Biochemist: The target is the potassium transporter TrkA from Haloferax: MIHQPLVLGGEHAGRALAERLLEEYESVTFIDENEAVVAHAIERGIDARVAAFDEPQSLRTAWNADADAVIVVGRVDPTNLLLTQASRTTFDVDRITVLVNDPQNTDVFEDLGVEVICVTSLVTDMVVGSSAEPAEDARAGG

The starting nanobody is: QVQLQESGGGLVQAGGSLRLSCAASGNIRSLGNVGWYRQAPGKEREFVAAINSLDSTYYADSVKGRFTISRDNAKNTVYLQMNSLKPEDTAVYYCASIALGYWGQGTQVTVSS

Co-folded model of the target and the binder:
């Protein structure tokens, strides 16, 4: 059972995700590299923190030691990979979900044994539907 | 259940100071992100200041350098020190832990010119 999700990256999309997760969980932490995004998240009541993702000491200082799940939603797949590896190996978090922005990178993330969400596949599934039947919503190609 | 109770509001002349307190009741020792928000008559509620769980502080541009937020974890209390007050700071000030779903009832601050 997840008690304290930690959202990593994604700027305002990550902020919005963290805000939505607060409706389901009692404690959510959001970490992003963009100070303005973090300030906005704080204004909206999120426990948000700034970190440089390519600097281990910065990430360690900002990390929520009580986090039992990590959700990586950045826009840059190499950064997401680094954060995923750090979550597993440095911070010992078992439950990791990561957003993959370029479908060609999906295999690299799947080889890590984490939960992978491919943005292109998710959007395609919503537009077309898993049944793949034409409906009023199946106008876009995917 | 946690209740938030503001105190310290009042009438003060421009240039004066006030210190607001936000006391939490119940068993929660950490409030996480706690913020102050204010609402003047006829205006929407706006952000004033917040302190996150690492004690990093954030301020609206209109209050930077004049207001200071702090936390006393032993007392479960967050403070807002308001210096160099201006008539435009007149509002009802609310303390909130939005992540926990708690808002105080508000305390009136009135700054006379």
């Amino acid at each position: 059972m997840i008690h304290q999700p930690l959202v990593l990256g994604g700027e305002h999309a990550g902020r919005a995700l963290a805000e939505r997760l607060l409706e389901e969980y009692e404690s959510v932490t959001f970490i992003d590299e963009n100070e303005a995004v973090v300030a906005h998240a704080i204004e909206r009541g999120i426990d948000a923190r700034v970190a440089a993702f390519d600097e281990p000491q910065s990430l360690r200082t900002a990390w929520n030691a009580d986090a039992d799940a990590v959700i990586v939603v950045g826009r840059v797949d190499p950064t997401n990979l680094l954060l995923t590896q750090a979550s597993r190996t440095t911070f010992d978090v078992d439950r990791i979900t990561v957003l993959v922005n370029d479908p060609q990178n999906t295999d690299v993330f799947e080889d890590l044994g984490v939960e992978v969400i491919c943005v292109t596949s998710l959007v395609t599934d919503m537009v077309v539907g898993s049944s793949a039947e034409p409906a009023e919503d199946a106008r876009a190609g995917g | 259940q946690v209740q938030l109770q503001e105190s310290g509001g009042g009438l003060v002349q421009a240039g004066g100071s006030l210190r607001l307190s936000c006391a939490a009741s119940g068993n929660i020792r950490s409030l996480g992100n706690v913020g102050w928000y204010r609402q003047a008559p006829g205006k929407e509620r706006e952000f004033v200041a917040a302190i996150n769980s690492l004690d990093s502080t954030y301020y609206a541009d209109s209050v930077k350098g004049r207001f200071t937020i702090s936390r006393d974890n032993a007392k479960n209390t967050v403070y807002l020190q308001m210096n160099s007050l201006k008539p435009e700071d007149t509002a009802v000030y609310y303390c909130a832990s939005i992540a926990l779903g708690y808002w105080g009832q508000g305390t009136q601050v009135t700054v006379s010119s």

Structural biologist: All structures and binding outcomes here are computed predictions, and none has been measured.

Biochemist: Numbering each chain sequentially, the first trial is Tyr58→Phe in the binder's CDR2. What does the tyrosine touch?

Structural biologist: It rests against the target's helical Ala39 and Ile42. The mutation is predicted to be strongly deleterious, leaving no reliable pose. Only a hydroxyl is removed, and the contacts don't explain why that matters.

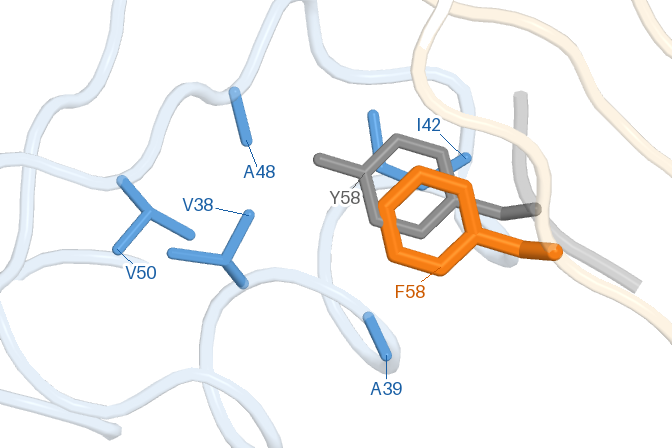
Tyr58→Phe near target Ala39 and Ile42, with the old side chain gray, the new one orange and target residues blue. Dashes in these pictures mark polar contacts in a single prediction; the text counts only contacts that most of the models share.

Biochemist: What about Leu54→Gly, also in CDR2?

Structural biologist: Leu54 lies against Arg49 on a target strand. The variant ranks worse than the parent. Glycine hardly reaches Arg49, so the lost packing is a likely cause.

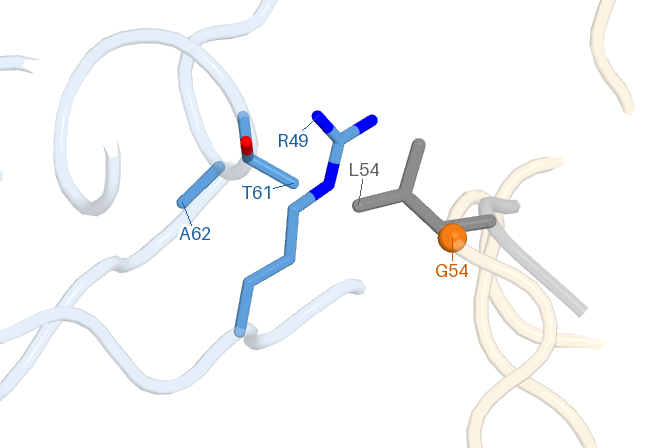
Leu54→Gly beside target Arg49, Thr61 and Ala62.

Biochemist: And Asn33→Leu in CDR1?

Structural biologist: Asn33 hydrogen-bonds to the target backbone at Ile42, Gly45 and Ile46, and packs against those residues and Asp47. Leucine is expected to reduce affinity sharply, and no dependable pose emerges. It is similar in size, but its side chain cannot hydrogen-bond, which probably matters here.

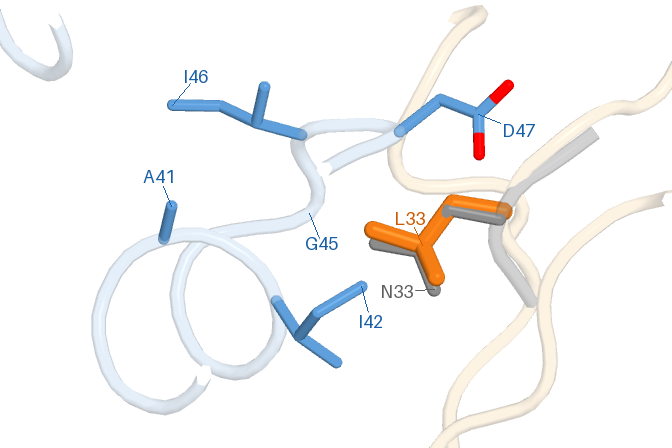
Asn33→Leu overlaid on the parent's pose, near target Ile42, Gly45 and Ile46.

Biochemist: How does Asn33→Asp compare?

Structural biologist: It keeps the shape of the asparagine that bonds to that backbone, yet ranks far worse, with its placement uncertain. Aspartate cannot donate to backbone carbonyls as an amide can, and the target's Asp47 may repel it.

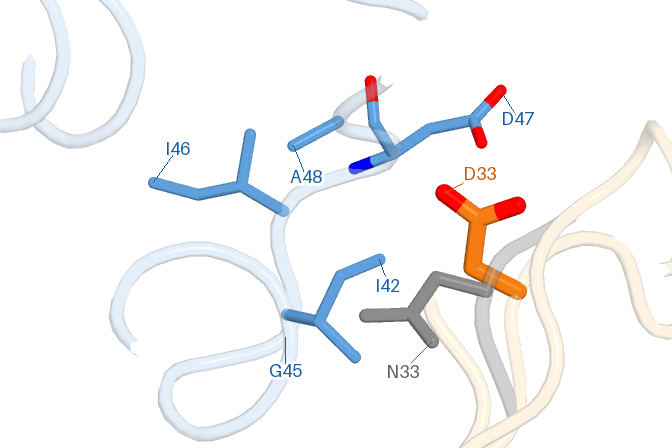
Asn33→Asp overlaid on the parent's pose, near target Ile42, Gly45 and Asp47.

Biochemist: What happens with Ser53→Arg in CDR2?

Structural biologist: Ser53 hydrogen-bonds to the target's Asp47 and Arg49, with a further bond from its backbone to Asp47. Arginine is far inferior by the score and gives no trustworthy pose. It may be too bulky for this polar network, and would bring positive charge near Arg49.

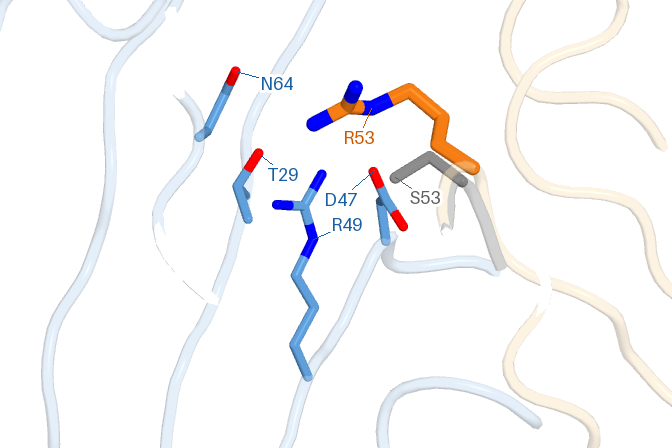
Ser53→Arg overlaid on the parent's pose, near target Asp47 and Arg49.

Biochemist: And Leu54→Tyr?

Structural biologist: This replaces the leucine on the target's Arg49 with an aromatic ring. The prediction is strongly deleterious, with no settled binding mode. Together with the glycine result, that suggests room for a medium-sized side chain.

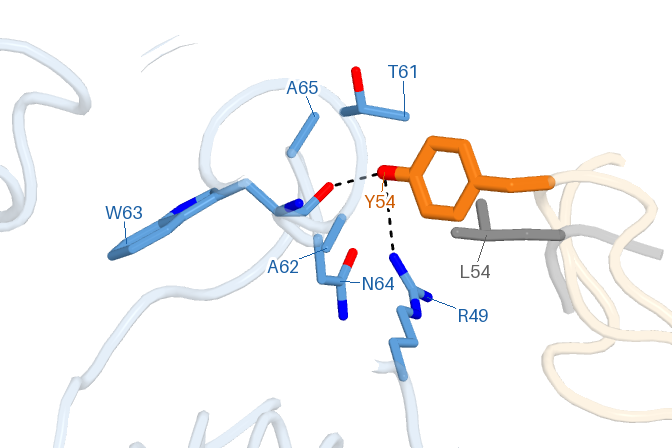
Leu54→Tyr near target Arg49, Thr61 and Ala62.

Biochemist: In CDR3, what does Ile98→His do?

Structural biologist: Ile98 sits against Gly45 in a target loop. Histidine is expected to enhance affinity, so this variant becomes the parent. The new ring only grazes Gly45, which doesn't explain the gain, though a polar residue may suit these surroundings better.

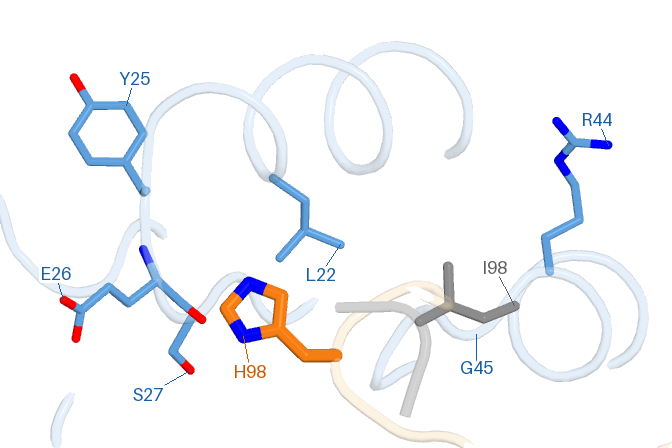
Ile98→His near target Leu22, Glu26 and Gly45.

Biochemist: How does Asn52→Ser in CDR2 fare?

Structural biologist: Asn52 hydrogen-bonds to the backbone of the target's Ala48. Serine ranks far below the new parent and yields no convincing pose. Although polar, it may be too short to make that bond.

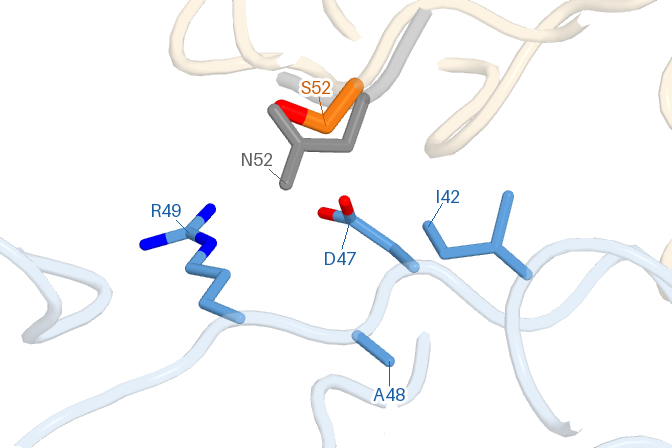
Asn52→Ser overlaid on the parent's pose, near target Ile42 and Ala48.

Biochemist: What about Leu54→Ile?

Structural biologist: In this parent, Leu54 touches the target's Arg49 and Ala62. Isoleucine is superior by the score and is carried forward. It packs against Arg49 alone, so added contact isn't the reason. Perhaps its branching near the backbone suits the loop while preserving medium, nonpolar bulk.

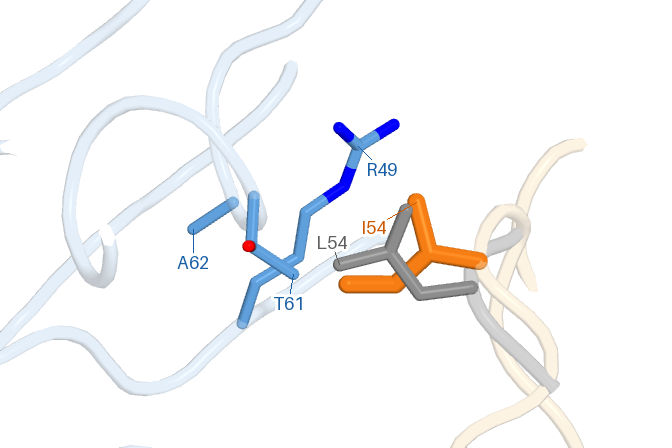
Leu54→Ile beside target Arg49, Thr61 and Ala62.

Biochemist: And Ser53→Asn?

Structural biologist: The serine bonded to the target's Asp47 and Arg49 becomes an amide. This is expected to reduce affinity greatly, and the pose becomes unreliable. Asparagine can hydrogen-bond too, so its extra size or different geometry may be the problem.

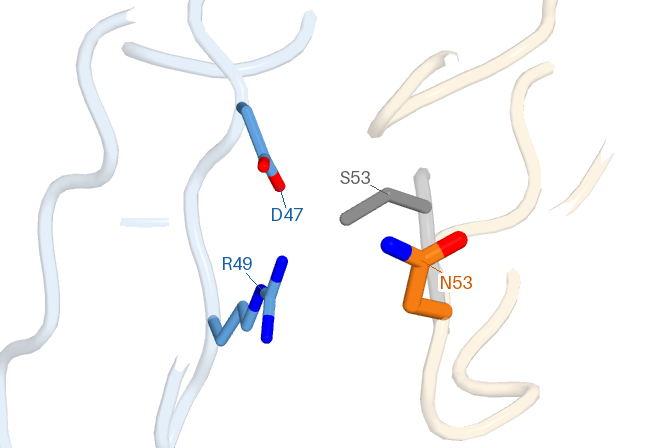
Ser53→Asn beside target Asp47 and Arg49.

Biochemist: What does Ala99→Asp do in CDR3?

Structural biologist: Ala99 currently contacts the target's Gly45. The variant ranks worse, even though aspartate packs against the target's Leu22 and forms a backbone-to-backbone hydrogen bond with Gly45. The cost of placing a charge against a nonpolar leucine may outweigh those contacts.

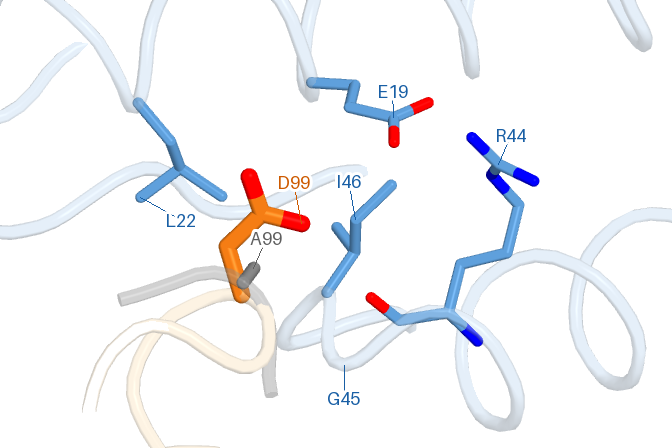
Ala99→Asp near target Glu19, Leu22 and Gly45.

Biochemist: And its neighbor, Leu100→Tyr?

Structural biologist: Leu100 only brushes the target's Leu22 and Glu26. Tyrosine is predicted to be strongly deleterious. It keeps just a faint contact with Glu26, too small a change to account for the drop.

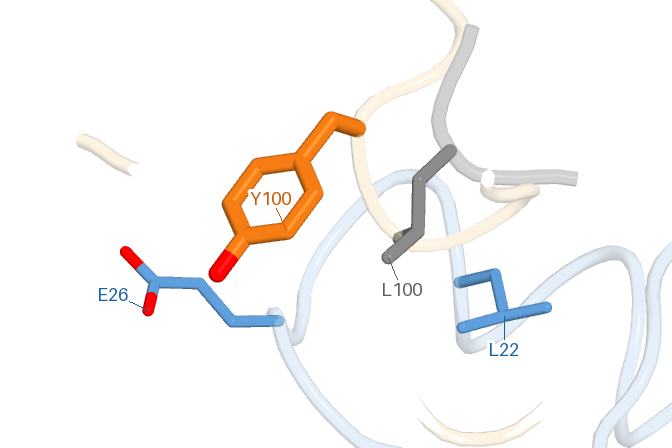
Leu100→Tyr near target Leu22 and Glu26.

Biochemist: How about Ser53→Asp?

Structural biologist: The parent still has serine bonded to the target's Asp47 and Arg49. Aspartate is much inferior by the score. It puts negative charge close to Asp47, and the binder's Tyr58 loses contact with the target's Ala39. Repulsion probably contributes, but positive, neutral and negative replacements all rank poorly, which points to serine's small size and hydroxyl geometry.

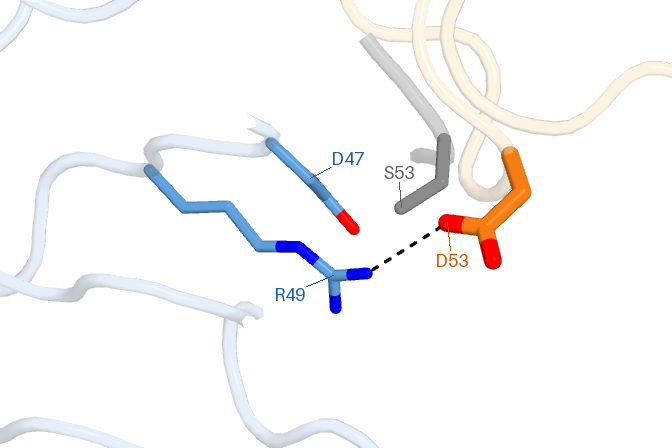
Ser53→Asp beside target Asp47 and Arg49.

Biochemist: What happens with Asn52→Ala?

Structural biologist: Here Asn52 packs against the target's Ile42 as well as bonding to the Ala48 backbone. Alanine ranks far worse, without a credible pose. As with serine, the likely loss is an amide long enough to reach the target strand.

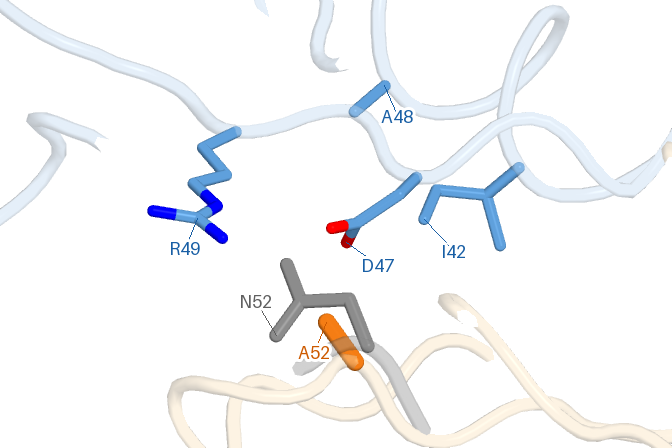
Asn52→Ala overlaid on the parent's pose, near target Ile42 and Ala48.

Biochemist: And Gly101→Arg in CDR3?

Structural biologist: Gly101 has no consistent contact with the target. Arginine is predicted to be beneficial and is kept. It hydrogen-bonds to the backbone of the target's Leu22, while the binder's Ser30 gains packing against the target's Glu26. Both may help, and positive charge plausibly suits this acidic stretch.

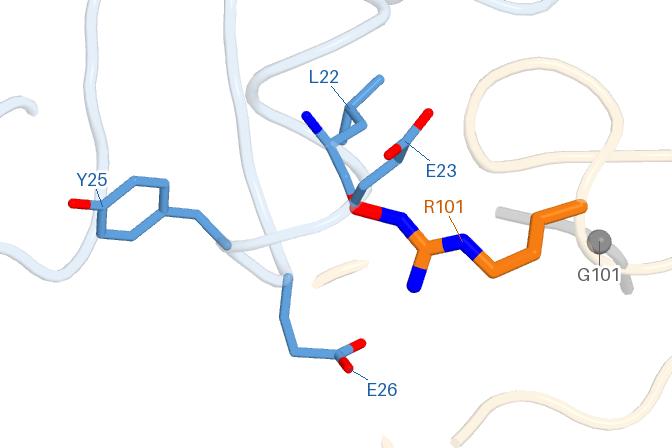
Gly101→Arg near target Leu22, Glu23 and Glu26.

Biochemist: Which design is best overall?

Structural biologist: The one carrying Leu54→Ile/Ile98→His/Gly101→Arg, which ranks far better than the start and has a confidently predicted interface. Its sequence is: QVQLQESGGGLVQAGGSLRLSCAASGNIRSLGNVGWYRQAPGKEREFVAAINSIDSTYYADSVKGRFTISRDNAKNTVYLQMNSLKPEDTAVYYCASHALRYWGQGTQVTVSS

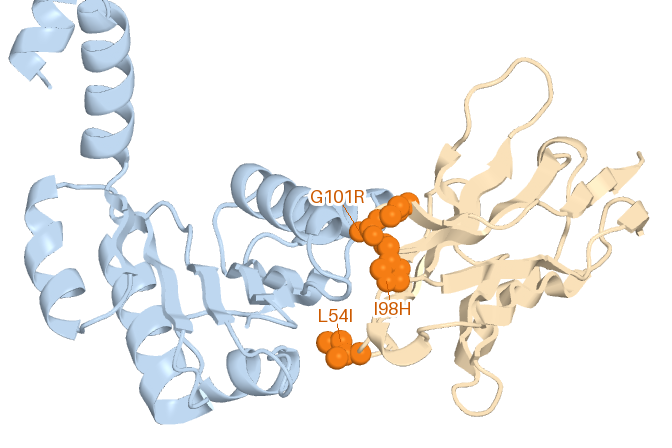
The final complex, with the target pale blue, the binder pale orange and side chains that differ from the start as orange spheres.

Biochemist: So what does this target want from a binder?

Structural biologist: The predictions favor precise polar contacts along the target's Ile42 to Arg49, many of them to backbone. On the binder, that means amides at Asn33 and Asn52 and a small hydroxyl at Ser53. They also favor Tyr58 over the target's Ala39 and Ile42, and a medium aliphatic residue at binder position 54, preferably isoleucine, against the target's Arg49. Framework Tyr37 and Phe47 contact the target's Glu43, though neither is tested.

In the final CDR3, His98 and Arg101 hydrogen-bond to the target backbone at Glu26 and Leu22, respectively. Between them, small Ala99 bonds backbone-to-backbone with the target's Gly45, and Leu100 packs against the target's Arg44 and Gly45.

For the binder, the predictions argue against aspartate at 33, 53 or 99, leucine at 33, shortening Asn52, enlarging Ser53, glycine at 54, tyrosine at 54 or 100, and removing the hydroxyl of Tyr58.